The starting design is an 89-residue helical minibinder against a DUF4440 domain-containing protein from Bacteria candidate phyla. All structures and binding outcomes here are computed predictions rather than measurements.

Target sequence: MKDEKWGEVLDRILTNFKVLSREQTKEGVSDIETLIFEAPIGKIKMVRTVKPVVLDKKIIGAHRRGKSAAQYEYIYSPDEKSSTLAVYREVGGEWEAVDADNLIK

Starting binder: QEFSEEELVEELLEYLESIIPDKEDAEEFVRFVVDDGIEDEQDFIAVLIFFQALVESEVGHLSPEEIEKAAKTVLKILRKLLRARRAKQ

Predicted starting complex, target first:
């Protein structure tokens, strides 16, 4: 979901639902926004991740076959970004991914 | 038989206007889904959660069963819309 559309969705959530938590964190190069709120279908968590587009990937460092994973260096776009949105519902004390088939009780 | 994005948008609007008394709110929802900022089904699911709040505030005359049917109908149209957008690539 692009930034402008996310802003519109976020504004509607803040206006229409009880927001329980809103956090922003950074993990490596990724900016992560986590929103937890009460909706008619239950407690919802939305996780939006924004990261720079990967332009190149290079194998760096030595590794021994079967003993260690390869190490990588990533070359990131200075301007271009990608985003993902994941939606979860709390079911039985655990977060379950929401899809089209389980959206409606 | 494939439908164009324009035909699916019209179908969605006609359906929403049949169940939402305020046609401007129906048009607002349709504007959300024709925006190219929505890229996958998870984005549609997020918008549908907002739609449920809209429906509950404006259609208090609908039964829970009618609301469930409306959400399923809207979701079916939105899935077709996403497929039509991806087919253009």
């Amino acid at each position: 979901m692009k930034d402008e559309k996310w802003g519109e969705v976020l504004d509607r959530i803040l206006t229409n639902f009880k927001v329980l938590s809103r956090e922003q964190t950074k993990e490596g190069v990724s900016d992560i926004e986590t929103l937890i709120f009460e909706a008619p279908i239950g407690k919802i968590k939305m996780v939006r991740t924004v990261k720079p587009v990967v332009l190149d990937k290079k194998i760096i460092g030595a590794h021994r076959r079967g003993k260690s994973a390869a190490q990588y260096e990533y070359i990131y776009s200075p301007d271009e970004k990608s985003s993902t949105l994941a939606v979860y519902r709390e079911v039985g004390g655990e977060w379950e991914a929401v899809d089209a088939d389980n959206l409606i009780k | 038989q494939e439908f164009s994005e324009e035909e699916l948008v019209e179908e969605l609007l006609e359906y929403l206007e049949s169940i939402i008394p305020d046609k401007e709110d129906a048009e607002e929802f349709v504007r959300f889904v024709v925006d190219d900022g929505i890229e996958d089904e998870q984005d549609f699911i997020a918008v549908l959660i907002f739609f449920q709040a809209l429906v509950e505030s404006e259609v208090g005359h609908l039964s829970p069963e009618e609301i469930e049917k409306a959400a399923k109908t809207v979701l079916k149209i939105l899935r077709k819309l996403l497929r039509a957008r991806r087919a253009k690539q």

Binder helix 3 lies at the centre of the interface, setting I45, A46 and I49 against a hydrophobic target surface formed by F17, F37, I44, M46, V87 and V98. Helix 2 and the following loop meet the target's charged N-terminal region, including K5, E8 and R12, while helix 4 rests on the target's C-terminal loop. Each mutant is built from the parent, meaning the best design so far. Replacements are always in the binder and come in groups, so their individual effects can only be inferred.

## Mutant 1: positions 32, 35, 68

With F32D, D35Y and E68V, predicted affinity falls. In the parent, binder F32 lies against target E8 and R12, D35 pairs with target K5, and E68 touches target I104. The mutant has no reliable placement, but losing a salt bridge and putting an acid beside target E8 are plausible costs.

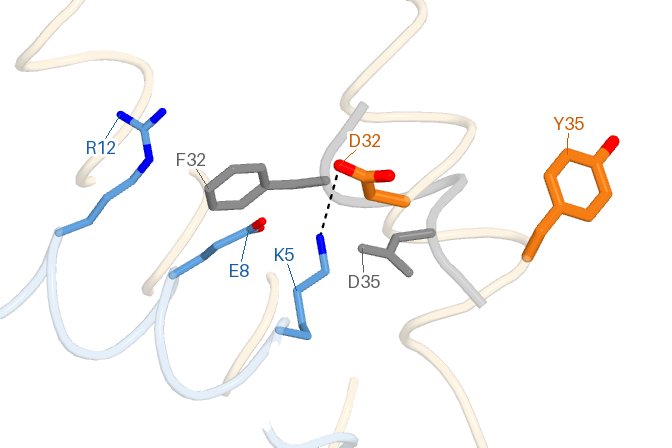
F32D and D35Y beside target K5, E8 and R12, with old side chains in gray, new ones in orange and target residues in blue. In every panel, a dashed line is a polar contact in that particular model; the description keeps to bonds found in a majority of the models.

## Mutant 2: positions 31, 39, 79

The R31E, E39D and R79D mutant comes out behind in the prediction. Its pose is uncertain. The parent's R79 forms a salt bridge with target D101, which an aspartate would probably repel. Shortening binder E39 may also put the backbone of target M1 beyond hydrogen-bonding reach.

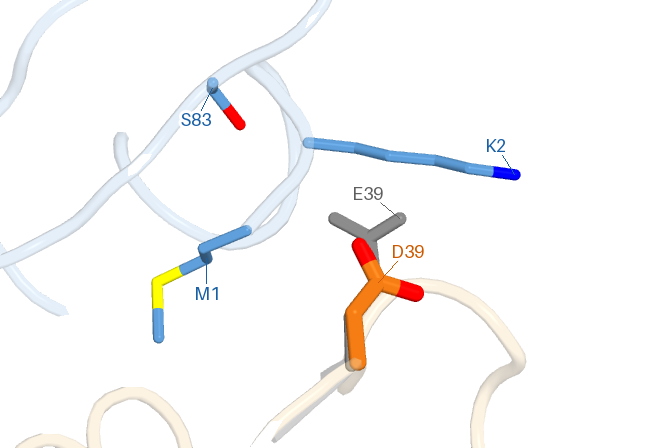
E39D near target M1, K2 and S83.

## Mutant 3: positions 49, 50, 53

I49R, F50Y and A53F give a design that is far inferior by the score. Binder I49 normally sits among target F17, F37 and I44, where an arginine's charge would be costly to bury. A ring at binder position 53 could also crowd target F17, though no dependable pose shows this.

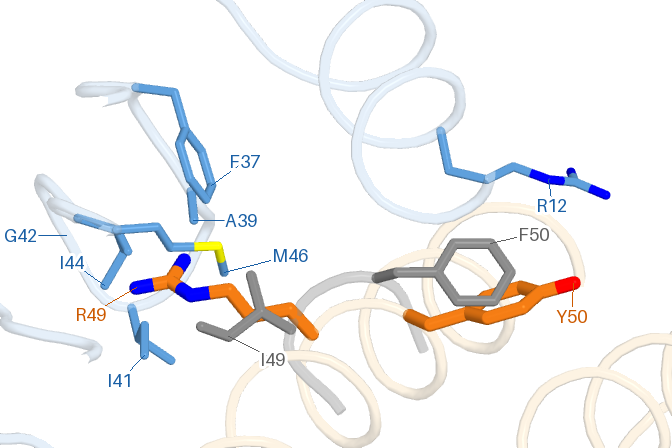
I49R and F50Y laid onto the parent's pose, with target R12, F37, I44 and M46.

## Mutant 4: positions 43, 49, 50

After D43N, I49E and F50V, the modelled interface deteriorates sharply. The binder has no settled position. Glutamate brings the opposite charge to the same hydrophobic site, suggesting that neither sign suits position 49. Valine also removes the ring that binder F50 rests on target R12.

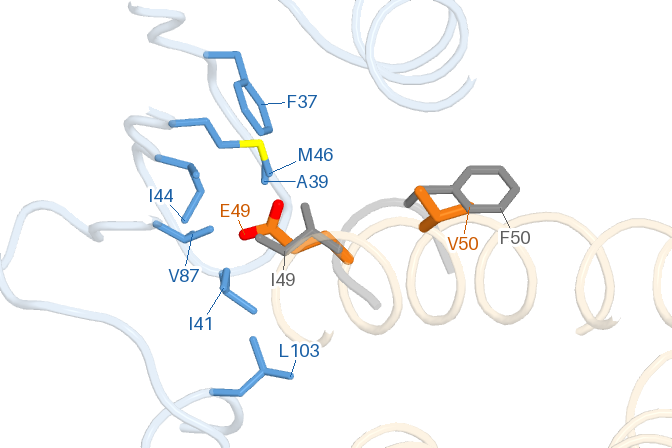
I49E and F50V overlaid on the parent's pose, among target F37, I44, M46 and V87.

## Mutant 5: positions 32, 50, 53

With F32M, F50L and A53P, predicted affinity rises, and this mutant becomes the parent. Where F50 meets only target R12, L50 also reaches target V9 and I13, perhaps because leucine fits the helix's nonpolar face better than a flat ring. P53 keeps alanine's contact with target F17 and adds target P40.

Binder M32 retains only target E8 among its former partners. Elsewhere, binder I49 gains target I41, and binder R31 forms a salt bridge with target E8 while approaching the like-charged K5.

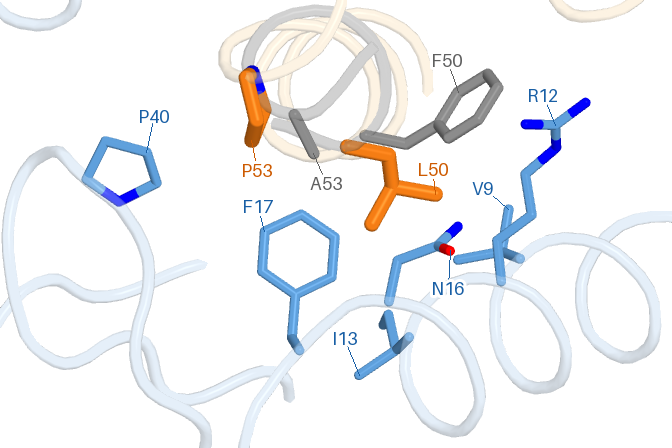
F50L and A53P with target V9, R12, I13, F17 and P40.

## Mutant 6: positions 37, 43, 53

G37V, D43L and P53I leave the design far behind in the prediction. The parent's G37 shares a backbone hydrogen bond with target K2, and its D43 bonds to the backbone of target M1. No trustworthy pose emerges, but valine may restrict the loop's shape, and a leucine side chain cannot hydrogen-bond.

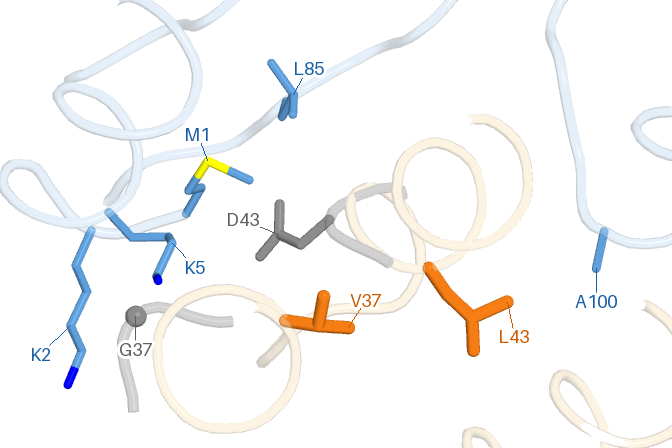
G37V and D43L placed on the parent's pose, near target M1, K2 and K5.

## Mutant 7: positions 39, 50, 72

The combination of E39M, L50F and K72E is inferior by the score. M39 touches target M1 but loses the hydrogen bond to it, F50 exchanges target I13 for F17, and E72 lacks lysine's steady contact with target I104. Binder I49 also leaves target I41. New packing by binder M32 and I45 apparently does not compensate.

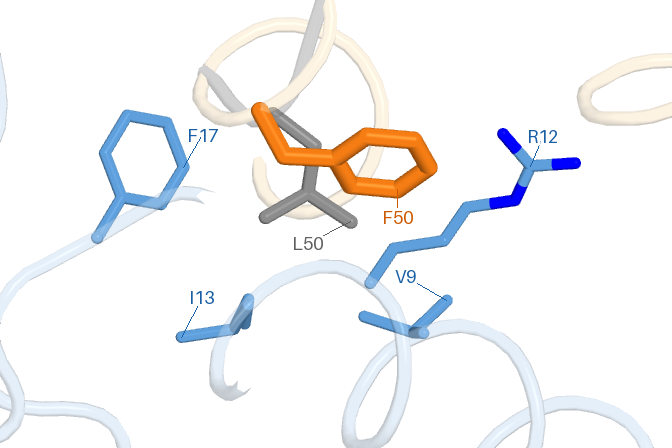
L50F against target V9, R12, I13 and F17.

## Mutant 8: positions 36, 42, 46

With D36L, Q42E and A46V, the modelled interface improves greatly, and all three are carried into the new parent. The pose shifts. Binder Q42 hydrogen-bonds to the target backbone at V87 and V98, whereas E42 does so at M1 and L85 and also lies against L85. A carboxylate is a good acceptor for exposed backbone NH groups, which may favor this arrangement. At position 46, alanine's contact with target M46 gives way to valine's with the nonpolar target V9.

The binder also gathers around target K5. L36, replacing an aspartate that only grazes target K2, hydrogen-bonds to K5 through its backbone, as does binder G37, while binder E39 adds a salt bridge. The salt bridges of binder E28 and R31 are lost, so they appear dispensable in this pose.

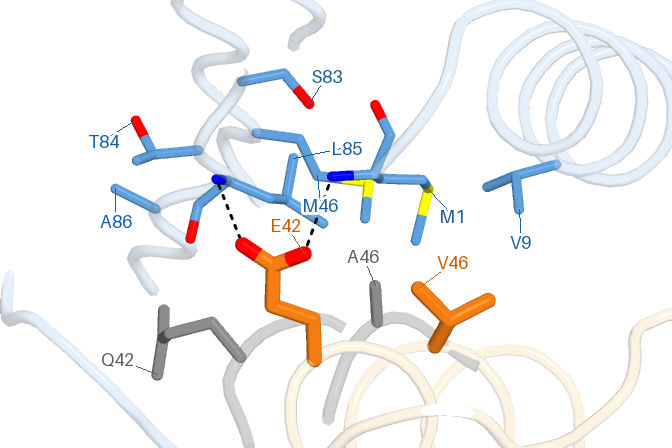
Q42E and A46V with target M1, V9, M46 and L85.

## Mutant 9: positions 45, 52, 68

Predicted affinity falls steeply with I45F, Q52N and E68L. The parent's I45 fits against target V87, V98 and D99, and its Q52 spans target P40 and I104. Phenylalanine may be too bulky for the first site and asparagine too short for the second, but the mutant's placement is too uncertain to tell.

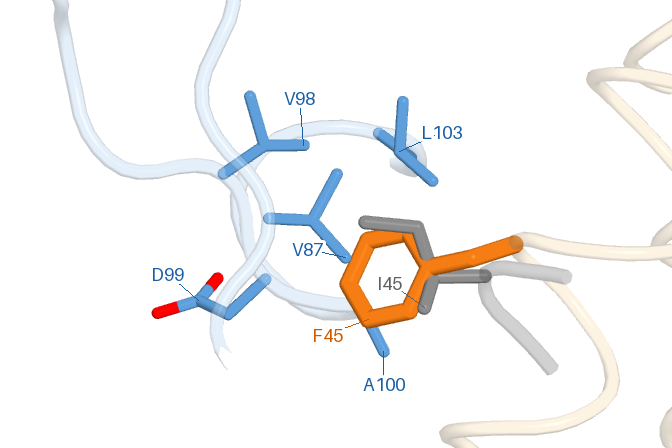
I45F beside target V87, V98, D99 and L103.

## Mutant 10: positions 39, 49, 50

E39K, I49V and L50Q make the design markedly inferior by the score. No convincing pose results. Lysine would turn the salt bridge between binder E39 and target K5 into a repulsion. Valine offers less surface to target F17 and F37, and glutamine brings a polar group close to that patch.

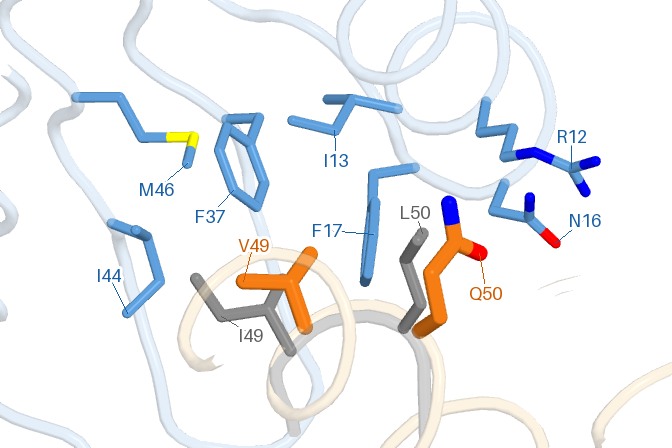
I49V and L50Q superimposed on the parent's pose, with target R12, I13, F17 and F37.

## Mutant 11: positions 43, 44, 68

The D43R, F44L and E68D mutant comes out behind in the prediction. Binder D43 has a salt bridge with target K5, which R43 hardly contacts. Binder L36, G37 and E39 lose their bonds to that lysine too, although D35 gains one, suggesting that the added positive charge disturbs the whole cluster. Positions 44 and 68 have only glancing contacts before and after.

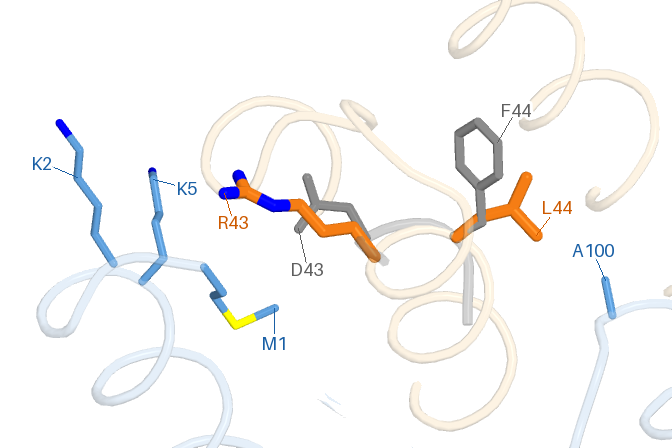
D43R and F44L near target M1, K2, K5 and A100.

## Mutant 12: positions 36, 42, 44

With L36R, E42R and F44V, the modelled interface deteriorates severely. The binder cannot be placed with confidence. Arginine at 42 cannot accept hydrogen bonds as glutamate presumably does from the backbone of target M1 and L85, and arginine at 36 would add positive charge near target K5.

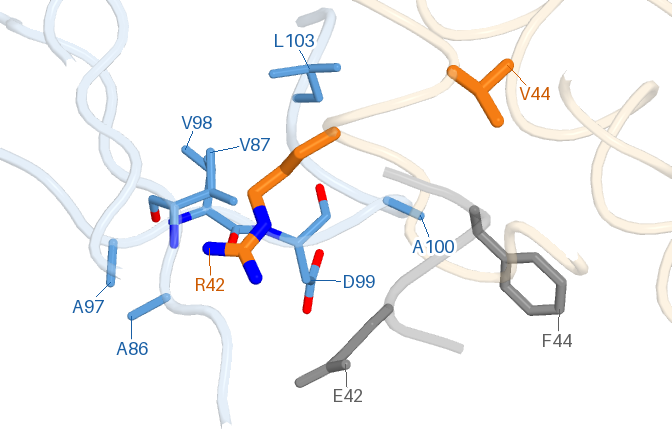
E42R and F44V laid onto the parent's pose, beside target A86, V87, V98 and A100.

## Mutant 13: positions 35, 45, 50

After D35N, I45V and L50I, predicted affinity falls a long way. V45 trades target V98 for A100, and I50 adds target V9 and I13 to its contact with R12, while N35 stays peripheral. However, binder I49 loses target F17 and binder E42 loses its bond to target M1. Those losses may matter, but the contacts do not fully explain so large a drop.

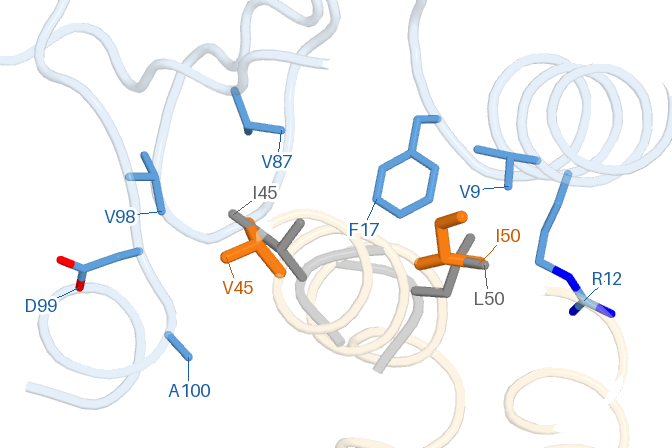
I45V and L50I with target V9, R12, F17, V87 and V98.

## Mutant 14: positions 45, 53, 56

I45R, P53A and E56A put the mutant far behind in the prediction. R45 gains a hydrogen bond to the backbone of target L85 but gives up target V98, and binder E42 loses its bond to target M1. A53 meets target N16 as well as F17, while A56 nearly loses target P40. The new bond probably does not repay placing a charge against hydrophobic target V87.

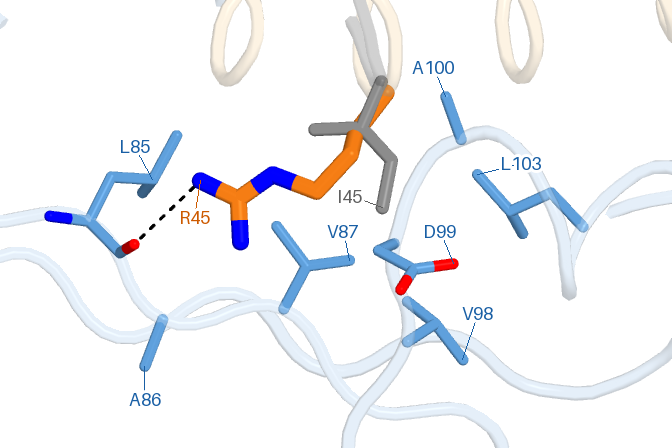
I45R among target L85, V87, V98 and D99.

## Mutant 15: positions 50, 68, 75

The mutant carrying L50I, E68I and L75P is far inferior by the score. Its pose is unresolved. In the parent, L75 rests on target A100 and D101, and proline, lacking a backbone NH, could distort helix 4 here. Isoleucine at 50 may contribute, as it also appears in mutant 13.

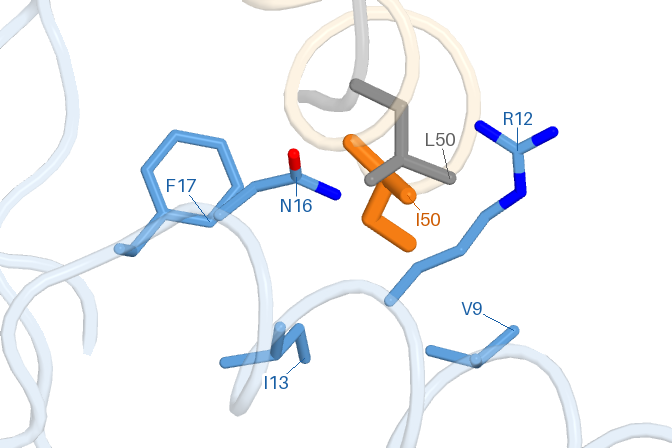
L50I next to target V9, R12, I13 and F17.

## Mutant 16: positions 36, 50, 52

With L36M, L50Y and Q52K, predicted affinity falls sharply. M36 keeps the backbone bond to target K5, and Y50 adds packing with target N16 and F17 and a bond to the backbone of target R12. Meanwhile, K52 leaves target P40 and I104 for I41, binder E56 loses target P40, and binder L75 loses target D101. Extra contacts at one position may come at the expense of the wider fit.

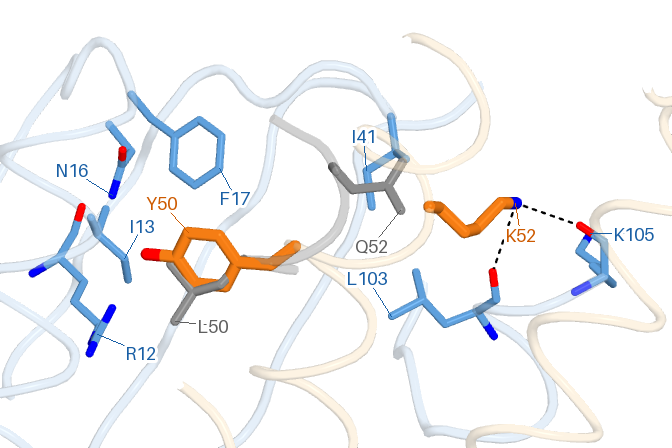
L50Y and Q52K with target R12, N16, F17 and I41.

## Mutant 17: positions 45, 53, 71

Under I45N, P53W and A71K, the modelled interface deteriorates greatly. Asparagine would set a polar group against target V87 and V98. The compact binder residues P53 and A71 touch target F17 and I104 respectively, so larger ones could push the partners apart, though there is no reliable pose to check.

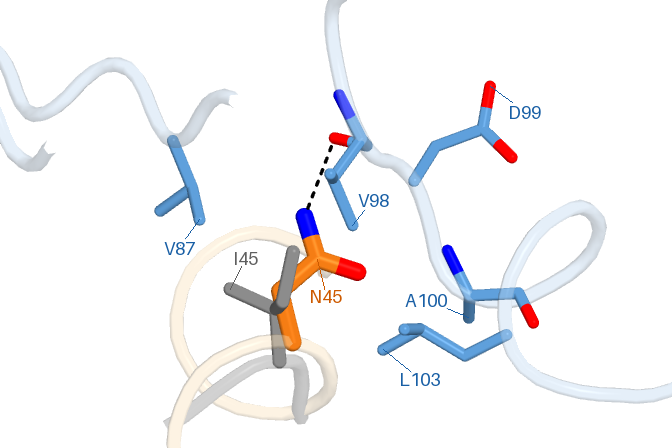
I45N near target V87, V98, D99 and A100.

## Mutant 18: positions 49, 50, 79

The I49M, L50D and R79H mutant comes out far behind in the prediction. It has no well-defined placement. Flexible methionine may fit target F17 and F37 less snugly than isoleucine. Aspartate could pair with target R12 but sacrifices leucine's nonpolar surface, and a mostly neutral histidine is unlikely to keep the salt bridge with target D101.

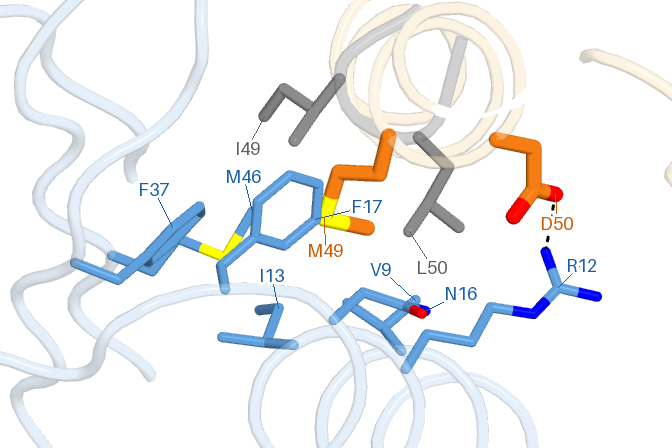
I49M and L50D with target R12, I13, F17 and F37.

## What the target wants

The best design overall is mutant 8, which carries F32M, D36L, Q42E, A46V, F50L and A53P. It is far superior to the starting design by the score, and its interface is predicted with confidence.

Final binder: QEFSEEELVEELLEYLESIIPDKEDAEEFVRMVVDLGIEDEEDFIVVLILFQPLVESEVGHLSPEEIEKAAKTVLKILRKLLRARRAKQ

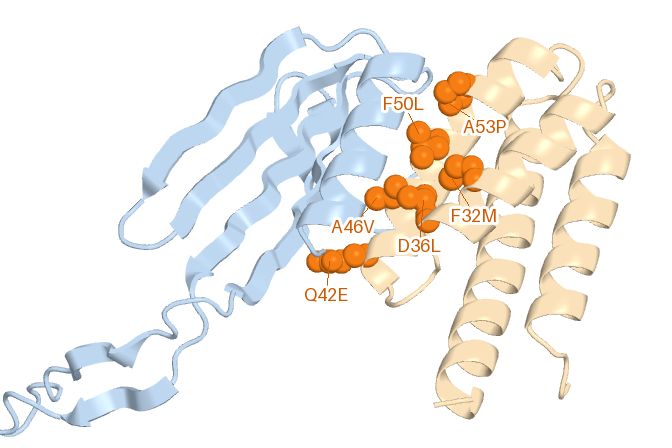
The final complex, with the target in pale blue, the binder in pale orange and side chains that differ from the start as orange spheres.

The predictions favor a binder whose helix 3 presents moderately sized nonpolar side chains: I45 against target V87 and V98, V46 against target V9, I49 against target F17 and F37, L50 along target R12, and P53 against target F17. Beside this core, they favor acids, with E39 and D43 pairing with target K5 and E42 bonding to the target backbone at M1 and L85. The binder backbone at 36 and 37 completes the site around that lysine. On the other flank, binder Q52 and E56 cover target P40, while A71, L75 and a positively charged R79 hold the target's C-terminal loop.

No replacement is tested alone, but the predictions argue against charged, polar or aromatic residues at binder position 45, charge at 49, bulk at 53, positive charge at 36, 39, 42 or 43, and proline at 75. Even I45V, I49V, I49M and L50I appear only in mutants that fall far behind, which suggests that the core needs a particular shape as well as hydrophobicity.